The target was a Pel9A-like right-handed beta-helix domain protein from Colletotrichum, possibly a single domain of it. The site was a mixed surface of strands and loops, with exposed hydrophobic side chains bordered by charged ones.

Target sequence: MIPSKSSPPPLALLALLLSGAYHTTARDIFVSPAGTGTGTLDAPYGSIQSAVGAAVAGDTIFLRGGTYAPTANIQIAKSGTRTQPITARAYPGEKVIVDGENMPGLTNGPYGIYARDASHNTYANISTHDNYETGFQLEGASSNNTVANLDSYRNRDPRKNGESADGFACKSGSGEGNVLRNARLWDNVDDGLDLFMFGSAVVLEEVYAWGNG

The starting binder was a 124-residue nanobody: QVQLQESGGGLVQAGGSLRLSCATSTHILSLYAVAWFRQAPGKEREFVAVLKIKSDKTDYANSVKNRFTISRDNAKNTVYLQMNSLKPEDTAVYYCAAQPPKYKGISGIANLNWGQGTQVTVSS

Co-folded model of the target and the binder:
Amino acid sequence: MIPSKSSPPPLALLALLLSGAYHTTARDIFVSPAGTGTGTLDAPYGSIQSAVGAAVAGDTIFLRGGTYAPTANIQIAKSGTRTQPITARAYPGEKVIVDGENMPGLTNGPYGIYARDASHNTYANISTHDNYETGFQLEGASSNNTVANLDSYRNRDPRKNGESADGFACKSGSGEGNVLRNARLWDNVDDGLDLFMFGSAVVLEEVYAWGNG
Amino acid sequence: QVQLQESGGGLVQAGGSLRLSCATSTHILSLYAVAWFRQAPGKEREFVAVLKIKSDKTDYANSVKNRFTISRDNAKNTVYLQMNSLKPEDTAVYYCAAQPPKYKGISGIANLNWGQGTQVTVSS
């Protein structure tokens, strides 16, 4: 009787390691307002920007509950694919707030959450407020994105008297398949919703705007 | 409603240049912004460039940045798209679009005024 070893052969182990490096295996990336780690559940990133930088197609960024107060806007140029989107969302049952009060004004890209030339991404269950200019903006060659369950409010433009301080914007660009679903956009200095020079349809479902402009 | 008429399209070799014109029926200073879009056969309409009239600010699609320049001549009520270093993938019908001064509240939805388009064909 040959002794049973349950260990995989050396080639199988090497294949698993190499497969993990080049396949878009869905990963969970974690962020917490107090995080100091490298994006695991037990050691989350401390900034949303770090998680965006690490994400690749098929990954999910889970934002743990609490208030994020970034000192620079959140810039997104990463894309998923049709079958492997990138998802950024609140961890189930937790409330995520992005407070833009401490962002520098117009110095490195106004807008709290700013996605430009970014496609096949899903953003869900985020509240954002007091950003310089728009709270959440899609821009450029951006297609097949979903923004769901968004609260965006009290956004302002102290340098331009409110010309760009929207709740949600999808601007200066084109791309089919973008959806804003279940959004509340209020008390923004300019618009609740702004589609300035976006040359493709944007699907709006249950979007509510009040007290803007 | 403002009416827009594009002109200046045609056939050009790769590496060549064309300048498109977008004539507006109203004084250009009454507009908030003018933009160029393009649509290749079988593809969706694609943003190319925008000019905000009052501020003179411009923005470009990354695919055309540093090759295309949007500009205007107020006396002629005309916006231009200077296209340099043309590539076969620039082949499309080019449209200009205008946005009037924005409205309070929800804005931008269904408010673009479009021209009829001009064909640009870039041969290899």

Numbering runs sequentially along each chain, not by an antibody scheme. All structures and binding effects here were computed and would need experiments to confirm them.

At the outset, binder residues from all three CDRs surrounded target Phe196 and Met197, while the framework touched neighbouring loops. Each variant was built from, and compared with, the incumbent, the best design up to that point.

## Variant 1: A35L+A98D+Y103H

Predicted engagement of the target by the A35L+A98D+Y103H variant waned, and the starting design remained the incumbent. Binder Ala35 (CDR1) had rested on target Met197, Ala98 (CDR3) had grazed it, and Tyr103 (CDR3) had no stable partner. Bulk or charge beside the methionine may have been unwelcome, but the variant could not be placed reliably.

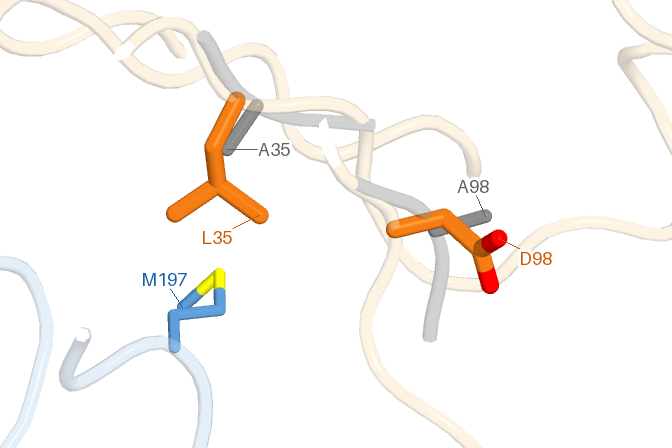
A35L and A98D near target Met197, with old side chains gray, new ones orange and target residues blue. Throughout, dashed lines are the polar contacts of just the one model drawn; only those that persist from model to model count as bonds in the text.

## Variant 2: K52S+I109L

The K52S+I109L variant's predicted affinity increased, making it the incumbent. In CDR2, Ser52 only brushed target Phe196, where lysine had lain against it. In CDR3, Leu109 just reached target Leu204, whereas isoleucine had no lasting contact. Binder Gln99 also gained a hydrogen bond to the target's Met197 backbone. Removing a charge beside an aromatic ring may have helped, though neither replacement was tested alone.

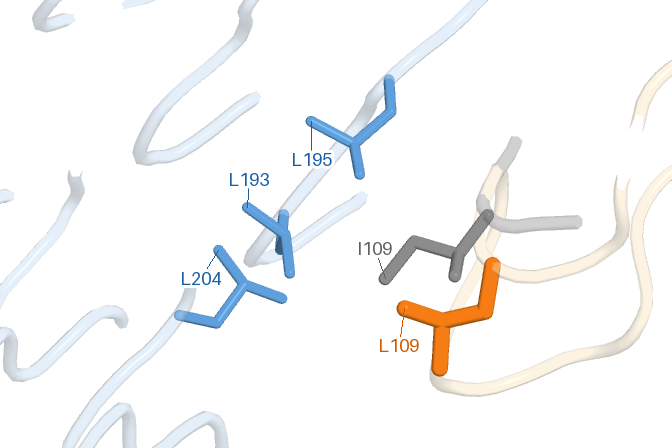
I109L with target Leu193, Leu195 and Leu204.

## Variant 3: S52A+G108Q+L112F

Our calculations indicated that S52A+G108Q+L112F disfavored complex formation, so it was dropped. Binder positions 52 and 108 stayed in marginal contact with target Phe196 and Leu195, respectively. In CDR3, Phe112 kept leucine's contact with target Met197 and added Phe198. The contacts did not explain the decline.

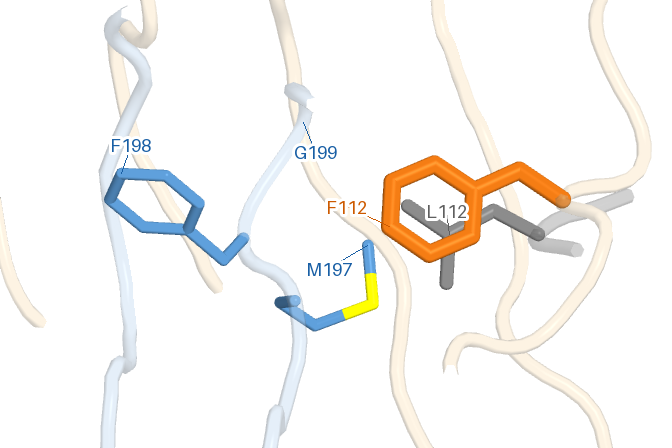
L112F with target Met197, Phe198 and Gly199.

## Variant 4: D59K

With D59K, the binder's predicted affinity rose, and the replacement was kept. Asp59 in CDR2 had formed a salt bridge with target Arg116 but sat near the like-charged Glu139. Lysine instead lay against Glu139 and paired with it, suggesting that turning this repulsion into attraction outweighed the lost bridge.

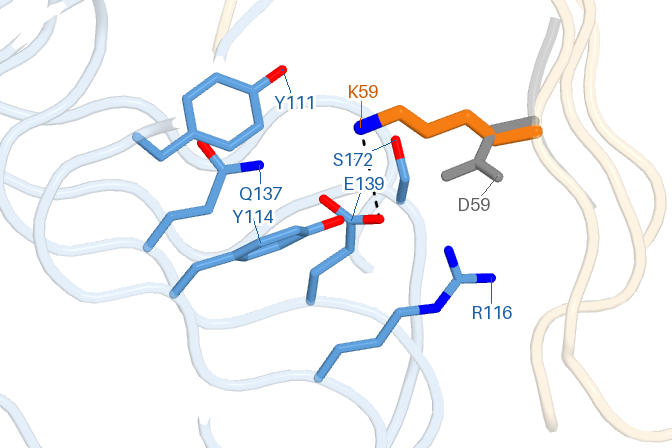
D59K among target Tyr111, Tyr114, Arg116, Gln137, Glu139 and Ser172.

## Variant 5: S107R

Modelled engagement by the S107R variant intensified, and it became the incumbent. Ser107 in CDR3 had bonded backbone to backbone with target Leu195. Arginine extended that pairing to Leu193, leaned on Asp194 and Phe196, and formed a salt bridge with Asp194, while binder Gln99 settled against target Met197. A long, positive side chain plausibly suited this partly greasy, partly acidic strand.

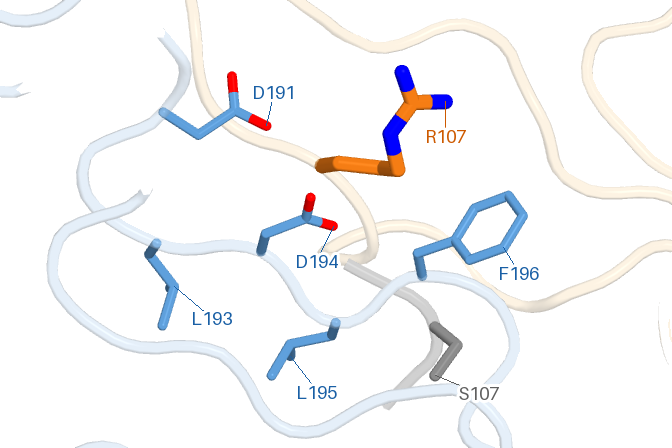
S107R with target Asp191 and Leu193 through Phe196, the old binder overlaid on the new pose.

## Variant 6: G108Y+L109F

The G108Y+L109F variant's computed affinity decreased sharply, and it was discarded. Binder Gly108 had grazed target Leu195, whereas tyrosine rested on Leu193. Phe109 traded leucine's faint contacts with target Leu193 and Leu204 for one with Leu195. The rings apparently displaced binder Arg107, which lost its backbone bond to target Leu195 and its packing against Asp194 and Phe196.

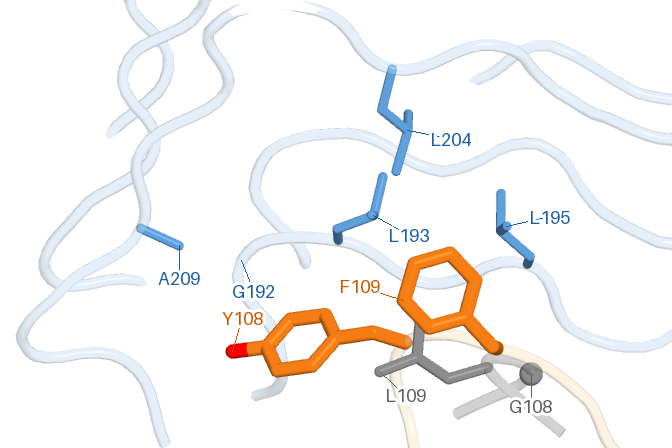
G108Y and L109F near target Leu193, Leu195 and Leu204, the old binder overlaid on the new pose.

## Variant 7: Q99D

Calculations indicated that Q99D disfavored binding, and the incumbent stood. Gln99 in CDR3 had touched target Phe196 and Met197 and hydrogen-bonded to the latter's backbone. Aspartate kept only Phe196, probably because it is shorter, charged and lacks the amide's hydrogen-bond donor.

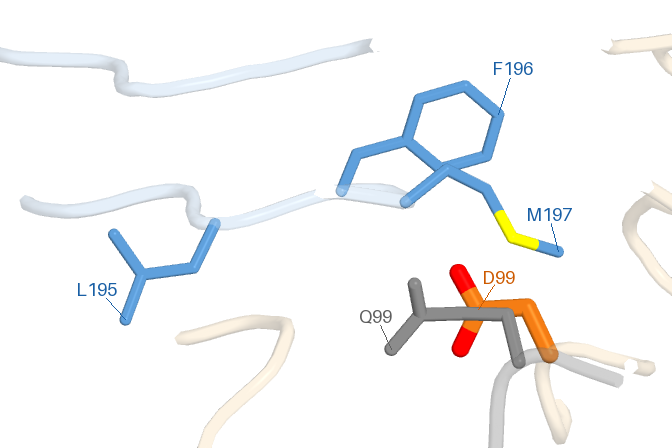
Q99D with target Leu195, Phe196 and Met197.

## Variant 8: V50I

When V50I was introduced, predicted affinity fell steeply, so valine stayed. Binder Val50 in CDR2 had nestled against target Phe196 and Met197. With isoleucine, no dependable pose emerged. One extra methylene may have overfilled a snug space.

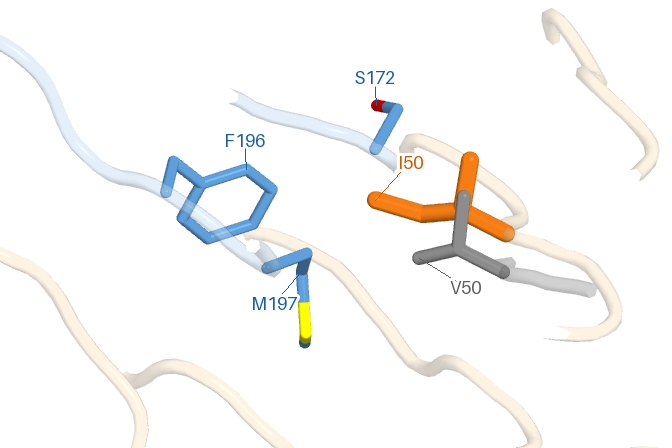
V50I with target Ser172, Phe196 and Met197.

## Variant 9: S52T+I106Q+G108L

Predicted engagement by the S52T+I106Q+G108L variant waned markedly, and it was set aside. Binder Ile106 in CDR3 had packed against target Leu193, but the polar glutamine merely skimmed Asp191. Thr52 added a faint touch on target Glu163, and Leu108 was as marginal as glycine. Binder Gln99 lost its hold on target Met197, and Lys102 its salt bridge with Asp191, suggesting a wider disturbance of CDR3.

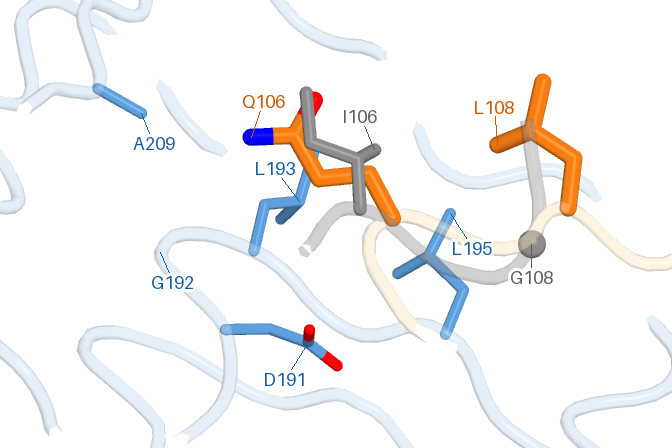
I106Q and G108L near target Asp191, Leu193 and Leu195.

## Variant 10: K59P

The K59P variant's expected affinity decreased, and lysine was retained. Binder Lys59 had hydrogen-bonded to target Tyr111 and paired with Glu139. Proline, which offers neither charge nor donor, rested only on target Ser172, and those lost interactions likely accounted for the drop.

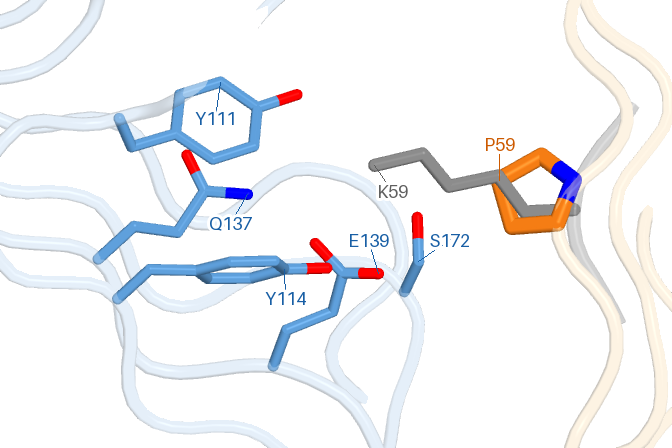
K59P among target Tyr111, Tyr114, Gln137, Glu139 and Ser172.

## Variant 11: P101K+I106G+R107T

Our calculations indicated that P101K+I106G+R107T, all in CDR3, favored complex formation, and it became the incumbent. Position 101 had no stable contact before or after. Gly106 gave up target Leu193, and Thr107 exchanged arginine's backbone bonds and salt bridge for light touches on target Leu195 and Leu204.

The gains lay elsewhere: binder Tyr103 settled on target Leu193, Gln99 bonded to the Leu195 backbone, and Ala33 reached Met197. The loop appeared to have rearranged, though no single replacement could be credited.

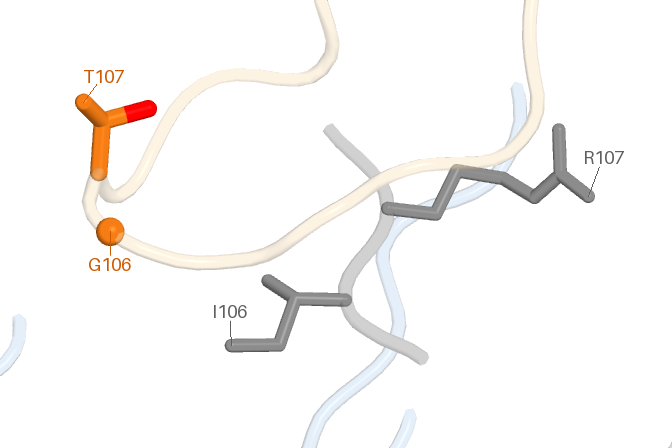
R107T and I106G, the old binder overlaid on the new pose, with no target residue near enough to draw.

## Variant 12: Y32F

With Y32F, predicted affinity held roughly steady, and the incumbent was kept. Either ring at this CDR1 position lay against target Phe196, so the hydroxyl seemed dispensable. Binder Lys57 lost its packing on target Asn108, and Gln99 its bond to Leu195, at no evident cost.

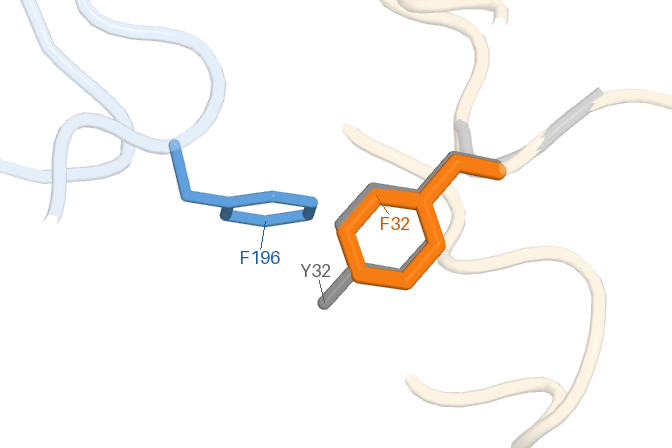
Y32F beside target Phe196.

## Variant 13: K57R+Y103K

Computed engagement by the K57R+Y103K variant waned sharply, and it was rejected. In CDR2, Arg57 kept lysine's hydrogen bond to target Asn108 and gained a salt bridge with Glu163, though it still sat near a positive residue. Binder Tyr103 had covered target Leu193, Asp194 and Leu195, whereas lysine only brushed Asp191. Binder Gln99's backbone bonds and Ala33's contact with target Met197 also vanished, apparently outweighing the new bridge.

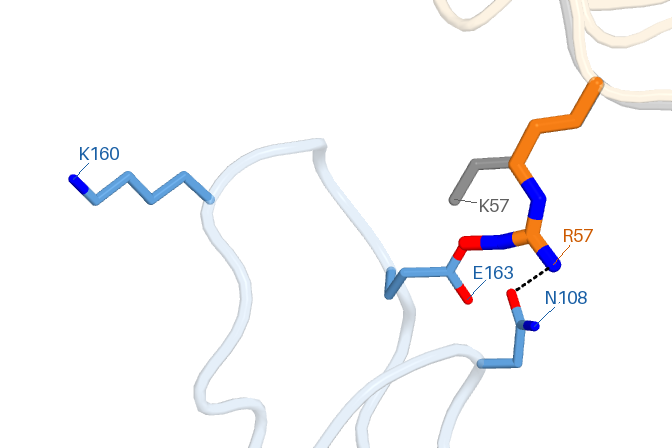
K57R with target Asn108, Lys160 and Glu163.

## Variant 14: V50K+K59L+A98V

The V50K+K59L+A98V variant's predicted affinity decreased greatly, and it was not kept. The binder adopted a different pose. Lys50 left target Met197 and paired with Asp194, Leu59 abandoned Glu139 for Met197, and Val98 grazed Phe196 instead of Met197. A long, charged side chain probably could not occupy valine's tight hydrophobic space, although the replacements were not separated.

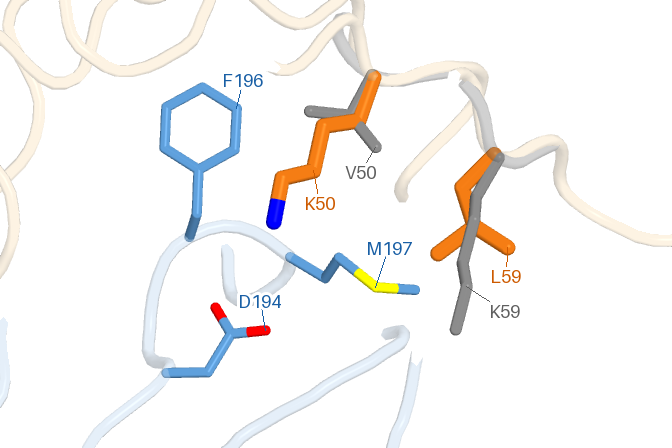
V50K and K59L with target Asp194, Phe196 and Met197, the old binder overlaid on the new pose.

## Variant 15: K59H+A98L

Calculations indicated that K59H+A98L strongly disfavored complex formation, leaving the incumbent in place. Binder His59, shorter than lysine and mostly neutral, made no salt bridge with target Glu139, and Leu98 lost alanine's slight contact with Met197. Binder Leu109 reached target Gly199, but Gln99's backbone bonds and Ala33's contact with Met197 disappeared. Lost charge pairing and added bulk may both have contributed.

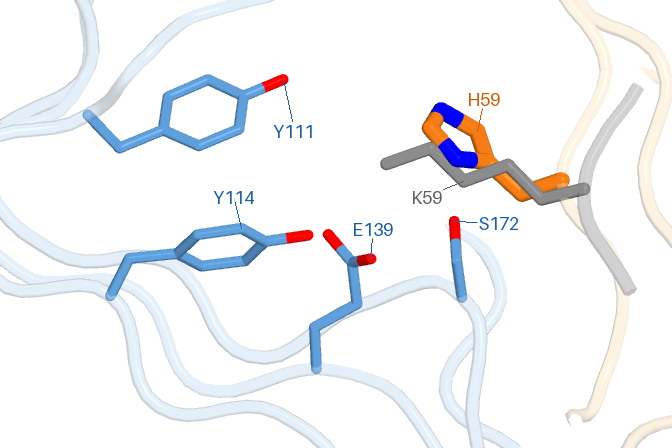
K59H with target Tyr111, Tyr114, Glu139 and Ser172.

## Variant 16: Y103K+T107L+L109I

With Y103K+T107L+L109I, modelled affinity fell far, and the variant was dropped. The pose shifted, and binder Lys103 only skimmed target Asp190 and Asp191. Leu107 packed against target Leu193 and Ala209, while position 109 moved from Ala201 to Leu193 and Leu195. New backbone bonds to target Asp191 through Leu193 evidently did not offset the loss of the tyrosine contacts, Gln99's bonds and Ala33's touch on Met197.

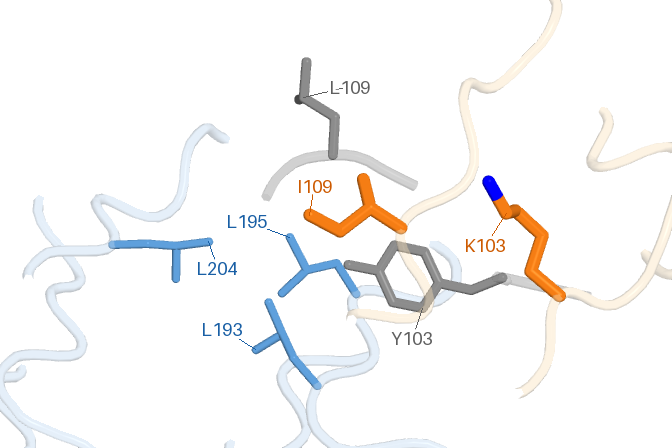
Y103K and L109I with target Leu193, Leu195 and Leu204, the old binder overlaid on the new pose.

## Variant 17: Y103D

Predicted engagement by the Y103D variant waned, so tyrosine stayed. Aspartate held no stable contact where the ring had covered target Leu193 through Leu195. Binder Leu109 gained target Gly199 and Ser200, but Gln99 lost Leu195 and Phe196, and Ala33 lost Met197. A short acid presumably suited neither the target's leucines nor its Asp194.

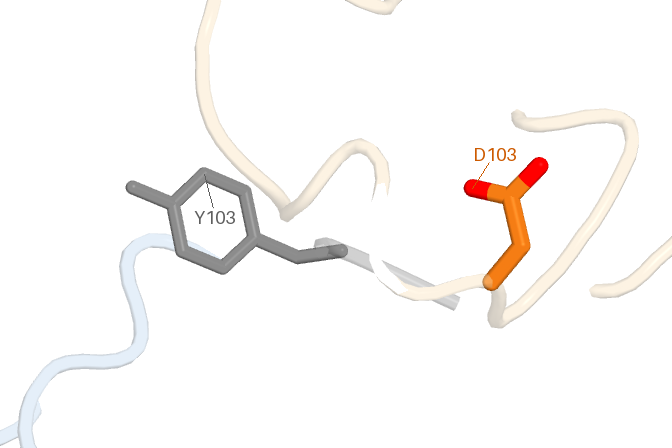
Y103D, the old binder overlaid on the new pose, with no target residue near enough to draw.

## Variant 18: Y103F+L112F

The Y103F+L112F variant's predicted affinity decreased, and it was not adopted. Binder Phe103 left tyrosine's patch and only grazed target Asp191, and Gln99 lost its bond to Leu195. Phe112 again added target Phe198. The tyrosine hydroxyl may matter, but L112F had appeared in an earlier weaker variant and could share the blame.

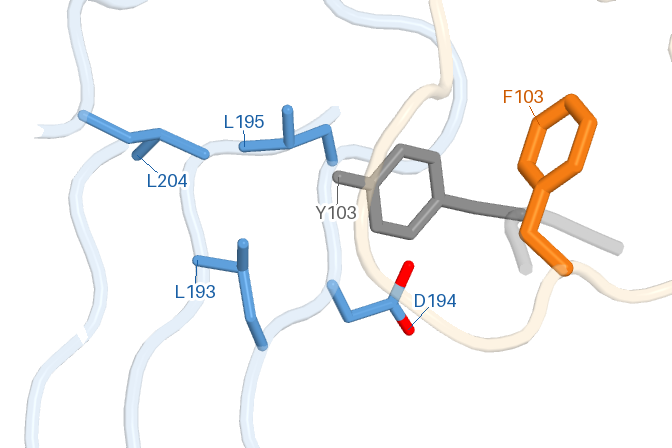
Y103F with target Leu193, Asp194, Leu195 and Leu204.

## Overall design and target preferences

The best design was variant 11, which differed from the start by K52S+D59K+P101K+I106G+S107T+I109L. Its predicted binding was far better, and its interface was modelled with confidence.

Final sequence: QVQLQESGGGLVQAGGSLRLSCATSTHILSLYAVAWFRQAPGKEREFVAVLSIKSDKTKYANSVKNRFTISRDNAKNTVYLQMNSLKPEDTAVYYCAAQPKKYKGGTGLANLNWGQGTQVTVSS

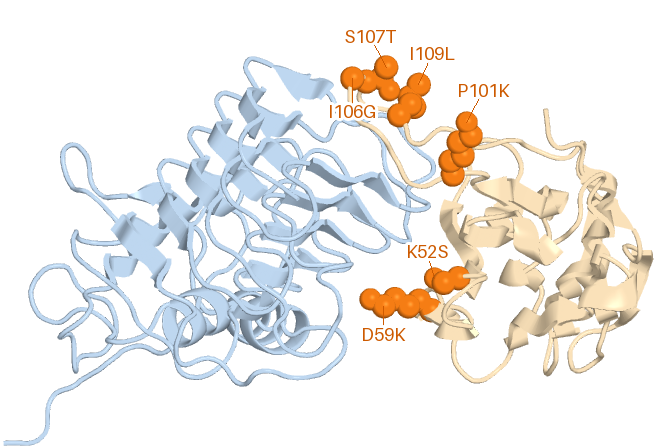
The final complex, target pale blue and binder pale orange, with side chains changed from the start as orange spheres.

The predictions favored a close hydrophobic fit around target Phe196 and Met197, supplied by an aromatic ring at binder position 32, alanines at 33 and 35, valine at 50 and leucine at 112. They also favored Gln99 for bonding to the target backbone and Tyr103 for covering target Leu193 through Leu195. Positive charge suited the acidic rim, with binder Lys59 facing target Glu139 and Lys102 facing Asp190, Asp191 and Asp194.

The calculations argued against enlarging Val50, placing acids at 99 or 103, or removing the charge at 59. Larger residues at 35, 98, 108 and 112 appeared only in weaker variants, though always alongside other replacements. New contacts generally did not compensate when the binder's hold on target Leu195 through Met197 loosened.